# Side-chain swaps in a minibinder against an M48 metallopeptidase

The starting design is a 63-residue, three-helix minibinder set against an M48 family metallopeptidase from Gammaproteobacteria. Every structure and binding effect described here is computed, not measured.

Target: MSDWYKQKAFEVFSKRLDQLLSTAPWIKECPSINLRAMRSRWGSCAVNGKITLNTHLIKAPIACIDYVILHELCHHFEHNHSDKFYRLLNQVSPNWKQVKQYLDKAANLYLMT

Starting design: MSGAQGRLYARIYKKDPRLGYRFLSLYRRLQDAEEDPGLLSEKEKEALWDQMDEIVDKADAIQ

Predicted starting complex, target first:
């Protein structure tokens, strides 16, 4: 069950990443995706550009998946949550505040088990 | 604290305030490291995130 669920999440997230790359011109090469079941965050971006996405994110609407991916792609441009980071995030994901609020509420529901 | 971590903190604190304070302390160290590059290595940051995940697991095991 867990391996099948993880494989399905990988397929969906990879498809969304491919479609979102056109909105992220600072990305020169499609980053690799790693999946982890995490309890305290939805995603991360390593210094080498590898993006880790929470497998539980598959339970969320596509807009939430897109937001988390775009958030991590912005970290390729700006590692910290600076004004530059948020200007870029606003540009590529203008509704991000509403989507983030939904995910923050959903954390108790989706990050359990 | 706001966002996903804020909601987790509230749930954890409700179950066990000591676990809540530990969770908050770890998160604050990660926020400090965001403001001060070099304060924590990438390996150290990942270790703090892993400890936060363990605290969530402990809190969720409490009835």
């Amino acid at each position: 069950m867990s391996d099948w669920y993880k494989q399905k999440a990988f397929e969906v997230f990879s498809k969304r990443l491919d479609q979102l790359l056109s909105t992220a011109p600072w990305i020169k090469e499609c980053p690799s995706i790693n999946l982890r079941a995490m309890r305290s965050r939805w995603g991360s971006c390593a210094v080498n550009g590898k993006i880790t996405l929470n497998t539980h994110l598959i339970k969320a609407p596509i807009a939430c998946i897109d937001y988390v991916i775009l958030h991590e792609l912005c970290h390729h441009f700006e590692h910290n949550h600076s004004d530059k980071f948020y200007r870029l995030l606003n540009q590529v994901s203008p509704n991000w505040k509403q989507v983030k609020q939904y995910l923050d509420k959903a954390a108790n529901l989706y990050l359990m088990t | 604290m706001s966002g996903a971590q804020g909601r987790l903190y509230a749930r954890i604190y409700k179950k066990d305030p000591r676990l809540g304070y530990r969770f908050l302390s770890l998160y604050r160290r990660l926020q400090d490291a965001e403001e001060d590059p070099g304060l924590l290595s990438e390996k150290e940051k990942e270790a703090l995130w892993d400890q936060m995940d363990e605290i969530v697991d402990k809190a969720d095991a409490i009835q």

The binder's first and third helices flank the target loop spanning M38 to W42. Helix 1 also meets a target helix around D104 and N108, while acidic side chains on helix 3 pair with the target's R36, R39 and R41. Helix 2 reaches the target's S40 and H81. All swaps are in the binder.

## Round 1: A4M

Problem: What happens when alanine in helix 1 becomes methionine?

Solution: Computed binding goes up sharply. A4 offers only a backbone hydrogen bond to the target's D104. M4 keeps it and nestles among target residues S40, R41, W42, A107 and L111, probably filling a partly hydrophobic hollow. The binder's M52 also comes to touch the target's S40. This becomes the best design so far.

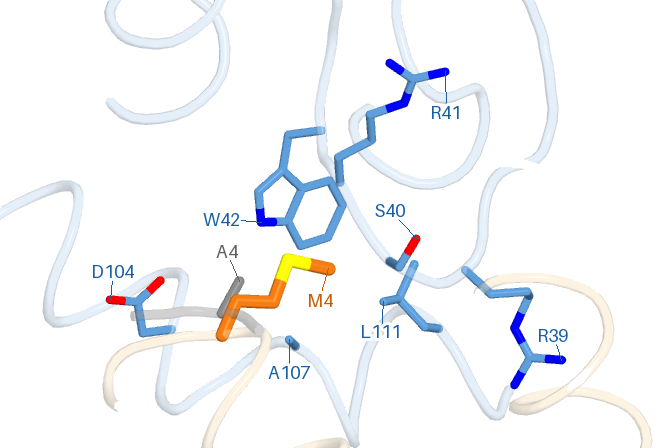
A4M near the target's S40, W42 and L111, with the old side chain gray, the new one orange and target residues blue. Dashes in these pictures mark polar contacts in a single prediction; a bond that most other predictions lack is treated as absent in the text.

## Round 2: E46D

Problem: How does a shorter acid fare at this helix 3 position?

Solution: Predicted affinity is essentially unchanged. Either acid forms a salt bridge with the target's R41, so length seems to matter little, although the binder's M52 loses touch with the target's S40. E46 stays.

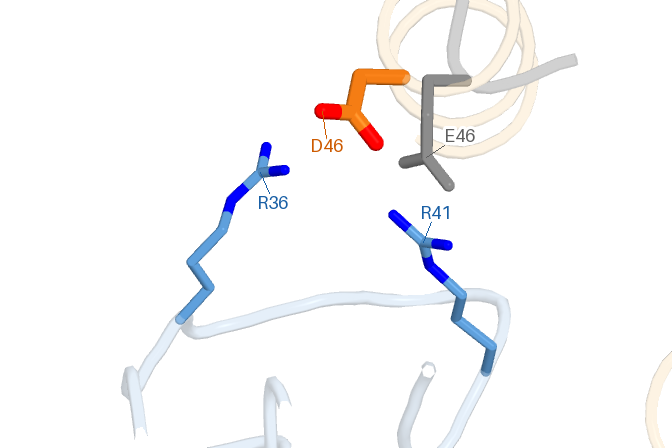
E46D with the target's R36 and R41.

## Round 3: D53Y and V56W

Problem: What do two aromatic rings do in helix 3?

Solution: The pair comes out far behind in the prediction, with no reliable placement for the binder. Beforehand, D53 lies against the target's M38 and R39 and hydrogen-bonds to the R39 and S40 backbone and the S40 side chain, while V56 touches R39. Crowding is plausible, but this round cannot apportion blame. Neither swap is kept.

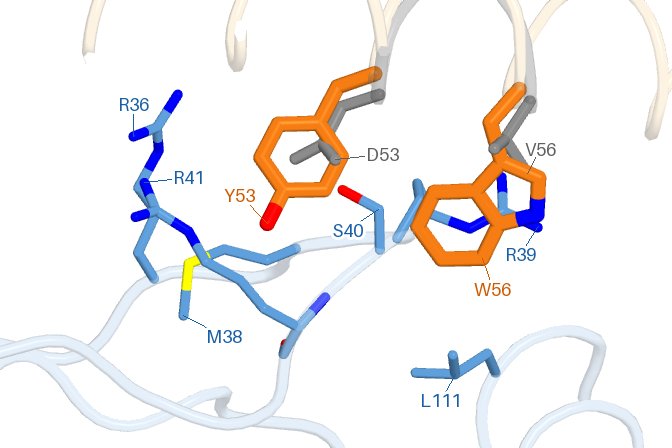
D53Y and V56W, laid onto the earlier design's pose, near the target's M38, R39 and S40.

## Round 4: G3D and M4E

Problem: What follows from two acids at the start of helix 1?

Solution: Computed binding drops steeply, and the binder's position becomes uncertain. G3 had only grazed the target's K100 and D104, while M4 filled the hollow by W42 and L111. Burying a charge or repelling D104 could be costly, though the two swaps cannot be separated. Both are dropped.

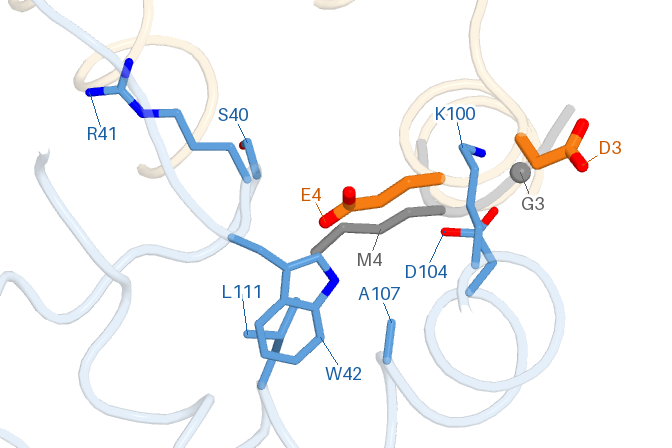
G3D and M4E near the target's W42, K100, D104 and L111.

## Round 5: W49Y

Problem: How does tyrosine compare with tryptophan in helix 3?

Solution: It is predicted to weaken binding. W49 covers the target's S40 and R41, but Y49 reaches only R41, and the binder's M52 also leaves S40. The smaller ring apparently covers too little of the loop, so W49 remains.

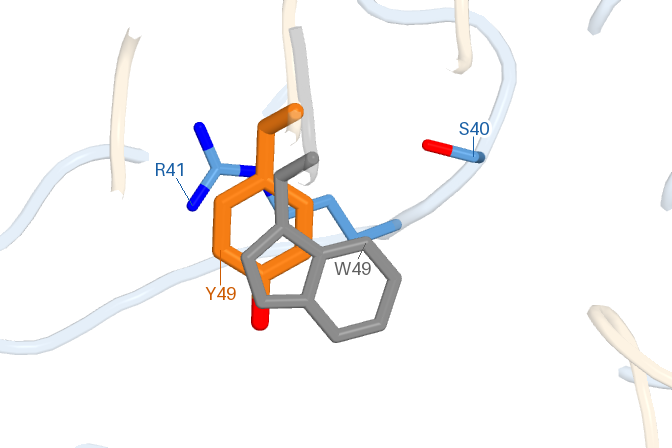
W49Y with the target's S40 and R41.

## Round 6: M4R

Problem: What if position 4 carries a long, positive side chain?

Solution: Predicted affinity decreases greatly. R4 still touches the target's S40, R41 and W42 and adds a hydrogen bond to the R39 backbone, but gives up A107, L111 and the backbone bond to D104. The hollow appears to suit a long, uncharged side chain, and M4 is retained.

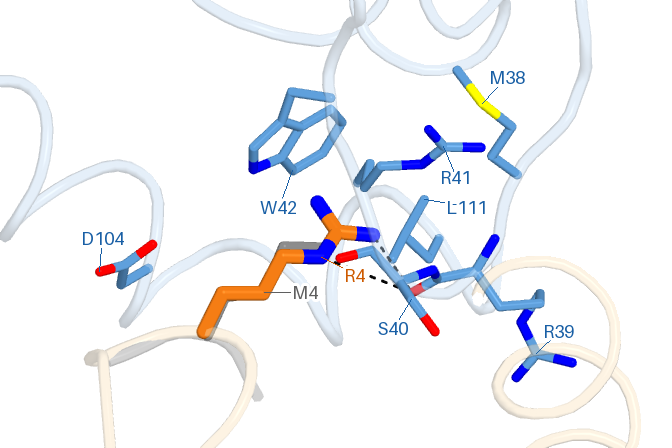
M4R near the target's R39, W42, D104 and L111.

## Round 7: D53Y

Problem: What does the tyrosine from round 3 do alone?

Solution: The variant is far inferior by the score and again has no dependable pose. This swap is thus enough for a large loss without V56W. A bulky ring probably cannot reproduce aspartate's close hydrogen bonds to the target's R39 and S40. D53 stays.

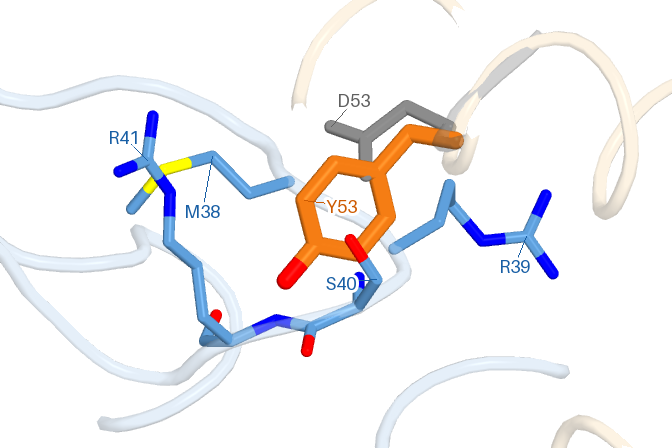
D53Y, laid onto the earlier design's pose, with the target's M38, R39, S40 and R41.

## Round 8: D60P

Problem: What is the effect of proline near the end of helix 3?

Solution: Computed binding goes down. D60's salt bridge with the target's R39 gives way to a contact between P60 and the target's M112, which the binder's L8 and V56 now touch too. The binder's R11 moves away from the like-charged R39 but loses its hydrogen bond to N108. The lost polar contacts, and perhaps helix strain, seem to outweigh the gains. The swap is discarded.

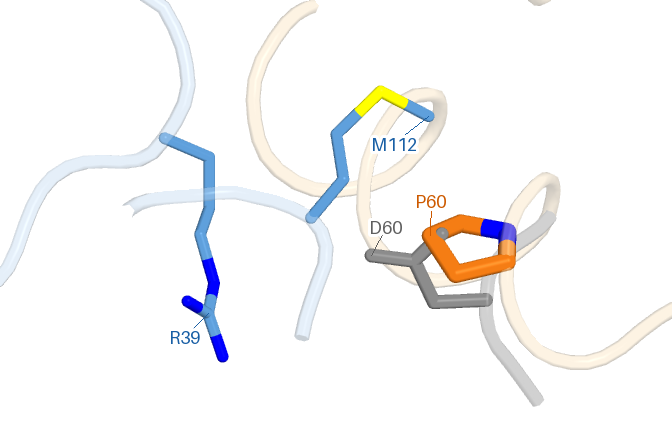
D60P with the target's R39 and M112.

## Round 9: E34D

Problem: How does a shorter acid fare at position 34 in helix 2?

Solution: Predicted affinity increases. E34 touches and hydrogen-bonds to the target's H81. D34 does the same, while also bonding to the H81 backbone and resting against N80. The shorter reach seems to fit this loop more snugly, and the variant becomes the best design so far.

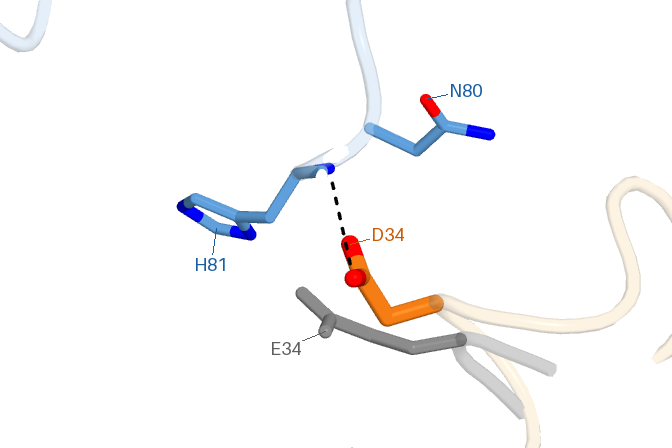
E34D with the target's N80 and H81.

## Round 10: L8I and Q31M

Problem: What comes of isoleucine in helix 1 together with methionine in helix 2?

Solution: The prediction is about level. I8 touches the target's S40 as L8 does, and position 31 has no lasting target contact either way. Nearby gains and losses may cancel: the binder's M4, for example, trades contact with the target's L111 for D104. Neither swap is adopted.

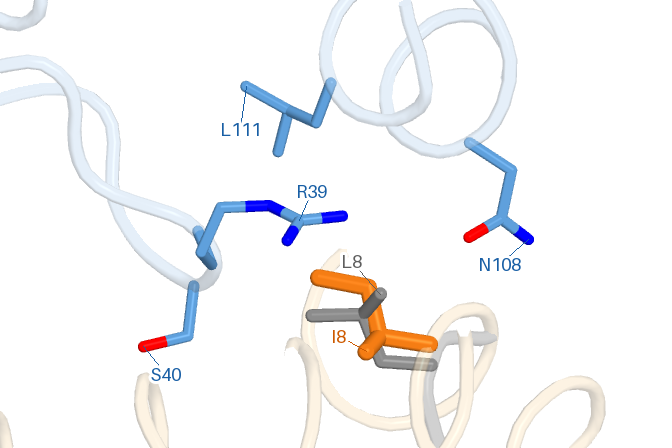
L8I near the target's R39, S40, N108 and L111.

## Round 11: R7E

Problem: What does reversing this charge in helix 1 do?

Solution: The variant comes out behind in the prediction. R7 lies along the target's D104 and K105. E7 forms a salt bridge with K105 but leaves D104. The new pair may not make up for placing an acid near the negative D104. R7 is kept.

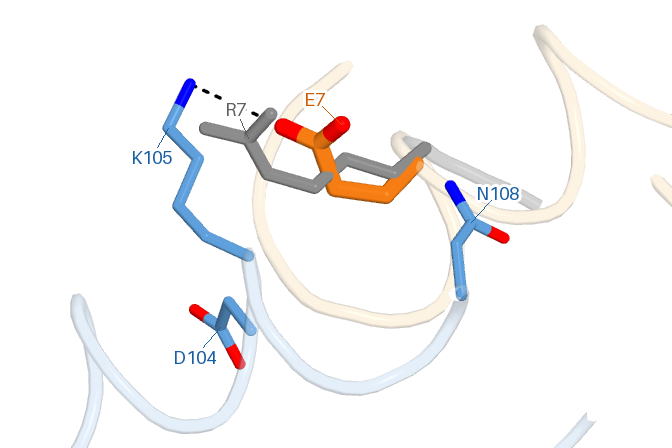
R7E with the target's D104, K105 and N108.

## Round 12: Y21N and E35P

Problem: What results from asparagine in helix 2 and proline in the loop after it?

Solution: Together they are predicted to strengthen binding. Neither original residue holds a lasting target contact, nor does N21, and P35 only brushes the target's N80. The contacts do not explain the gain. Proline might steady the loop beside the binder's D34, but neither swap can be credited alone. Both join the best design so far.

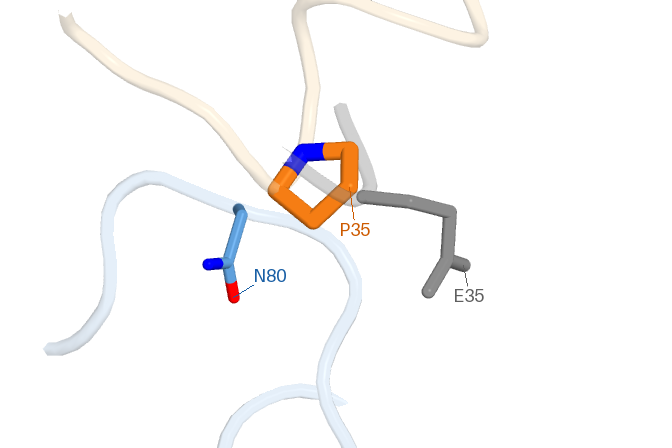
E35P with the target's N80.

## Round 13: G3M

Problem: What happens when the glycine just before helix 1 becomes methionine?

Solution: Predicted affinity decreases. Where G3 skims the target's K100 and D104, M3 presses against D104. The binder's M4 loses its backbone hydrogen bond to that residue, and R7 loses contact with it too, suggesting that the added bulk displaces the helix. G3 stays.

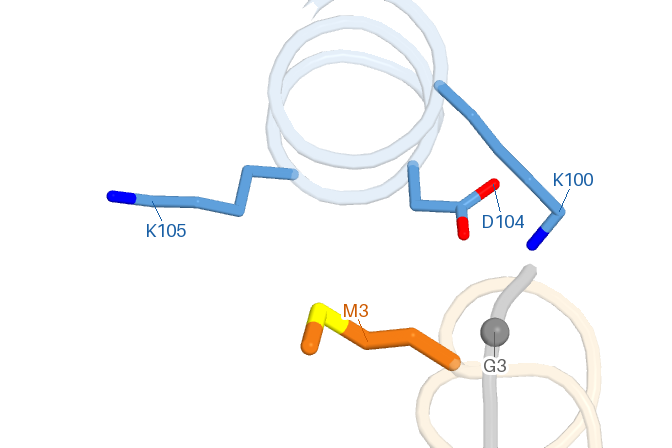
G3M with the target's K100, D104 and K105.

## Round 14: W49F

Problem: How does phenylalanine do at position 49?

Solution: It is inferior by the score. Like tyrosine, it keeps the target's R41 but misses S40, while the binder's M52 and D53 lose contact with S40 and M38 respectively. Both single rings fall short, pointing to size rather than tyrosine's hydroxyl. W49 is retained.

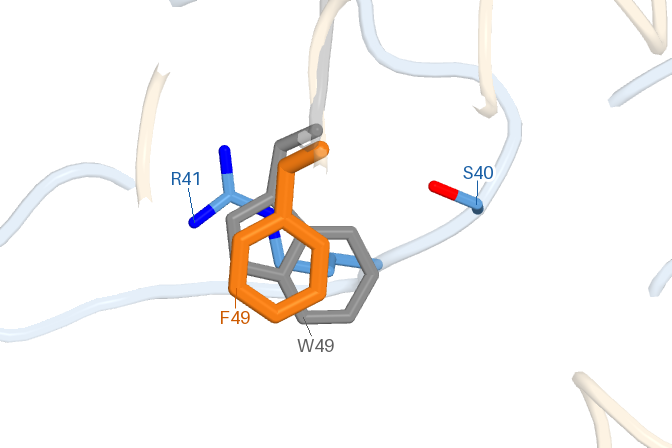
W49F with the target's S40 and R41.

## Round 15: Q5W and D53G

Problem: What follows from enlarging a helix 1 residue while removing a helix 3 side chain?

Solution: Computed binding falls heavily, and no trustworthy pose emerges. Both original residues hydrogen-bond to the backbone of the target's S40. Glycine cannot make D53's side-chain bonds and tryptophan may crowd the loop, but their separate effects are unknown. Neither goes forward.

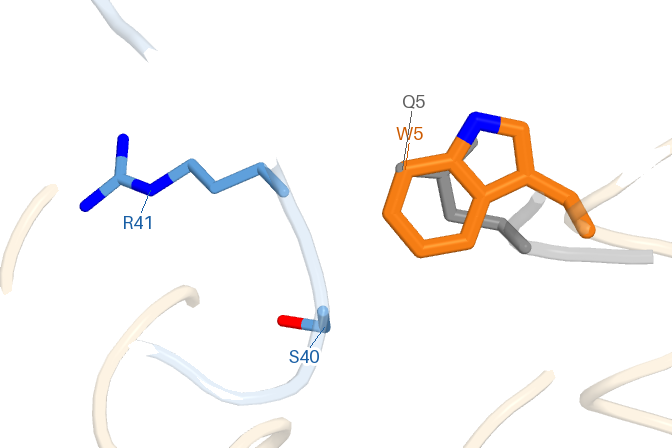
Q5W, laid onto the earlier design's pose, with the target's S40 and R41.

## Round 16: L8Q and D50Y

Problem: What do glutamine in helix 1 and tyrosine in helix 3 do together?

Solution: They are predicted to weaken binding. Q8 exchanges leucine's contact with the target's S40 for a hydrogen bond to the R39 backbone. Y50 touches the target's R36 but cannot keep D50's salt bridge. The binder's M4, M52 and D53 also shed contacts. Either swap could be responsible, and both are set aside.

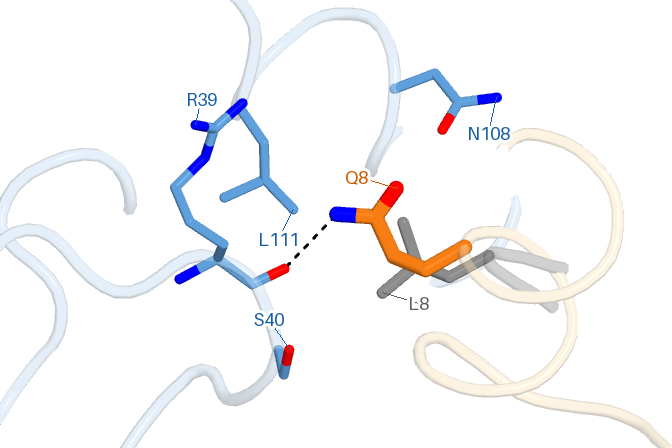
L8Q near the target's R39, S40, N108 and L111.

## Round 17: G3K

Problem: How does lysine fare at position 3?

Solution: Computed binding goes down. K3 rests against the target's D104 without forming a salt bridge, and the binder's M4 again loses its backbone bond there. The resemblance to G3M suggests that bulk matters more than charge here. Glycine remains.

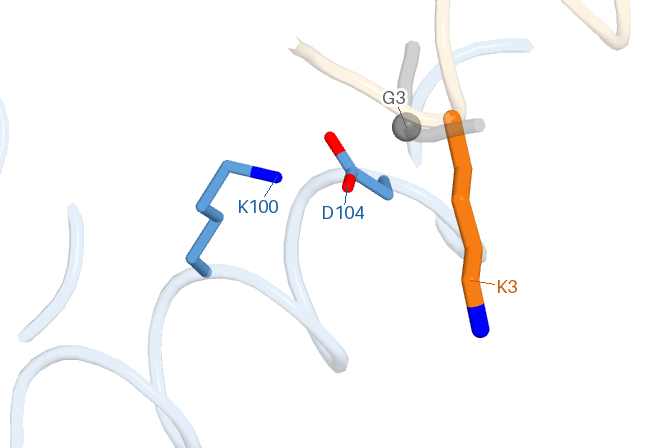
G3K with the target's K100 and D104.

## Round 18: M52F

Problem: What does a rigid ring do in place of methionine in helix 3?

Solution: The variant falls far behind in the prediction. M52 sits against the target's S40, which F52 scarcely reaches. That alone hardly explains the drop, since rounds 2 and 10 lose this contact at no clear cost. The ring may fit poorly among the binder's helices. M52 stays.

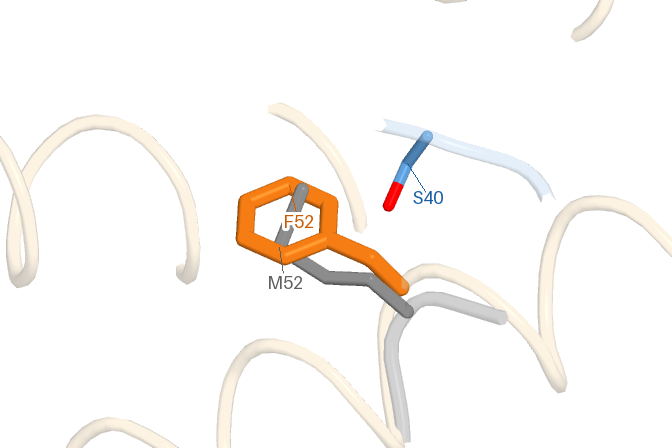
M52F with the target's S40.

## Round 19: E42R

Problem: What does a charge reversal do early in helix 3?

Solution: Predicted affinity decreases sharply. E42 touches the target's A46 and V47 and hydrogen-bonds to the V47 backbone, whereas R42 merely touches V47. The lost bond and a positive charge facing an arginine-rich surface are likely causes. E42 is kept.

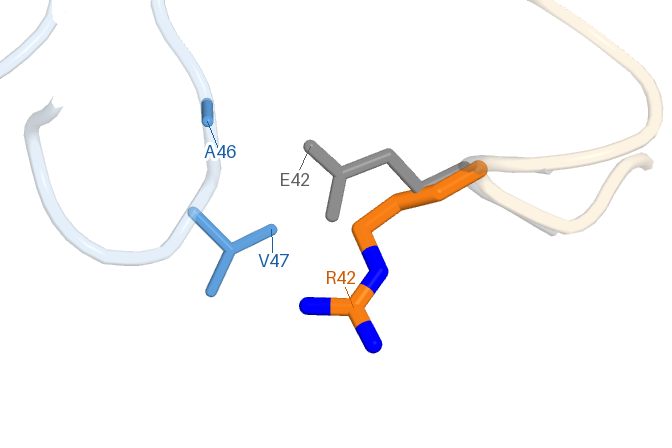
E42R with the target's A46 and V47.

## What this target wants from a binder

The best design overall comes from round 12 and carries A4M, Y21N, E34D and E35P. Its interface is modelled with confidence, and its predicted binding is far stronger than the starting design's.

Final design: MSGMQGRLYARIYKKDPRLGNRFLSLYRRLQDADPDPGLLSEKEKEALWDQMDEIVDKADAIQ

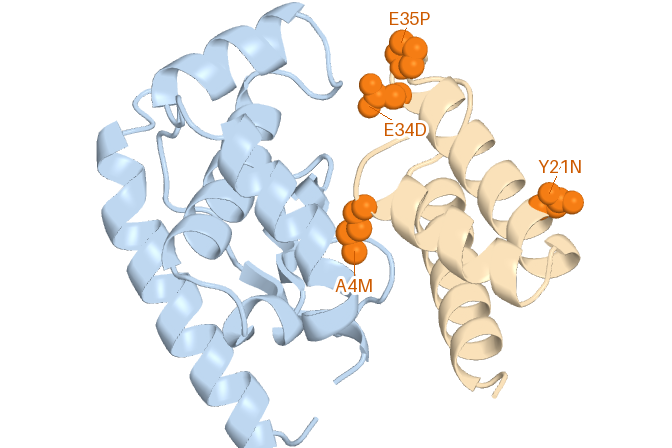
The final complex, with the target pale blue, the binder pale orange and side chains that differ from the start as orange spheres.

The predictions favor a close fit around the target's M38 to W42 loop. On the binder, that means a long, uncharged methionine at 4 reaching the target's W42, A107 and L111, a broad tryptophan at 49, a flexible methionine at 52 and a compact, hydrogen-bonding aspartate at 53.

They also favor an acidic helix 3, with E42 at the target's V47 backbone, either acid at 46 near R41, and D60 paired with R39. D50 and D57 add salt bridges, though neither is tested alone. Elsewhere, the preferred binder residues are aspartate at 34 against the target's N80 and H81, arginine at 7 beside D104, and N21 and P35 as a pair.

The changes to avoid, by these predictions, are bulk at 3, charge at 4, smaller rings at 49, the rings tried at 52 and 53, charge reversal at 7 or 42, and proline at 60. A new salt bridge or hydrogen bond does not ensure better computed binding when it displaces existing contacts.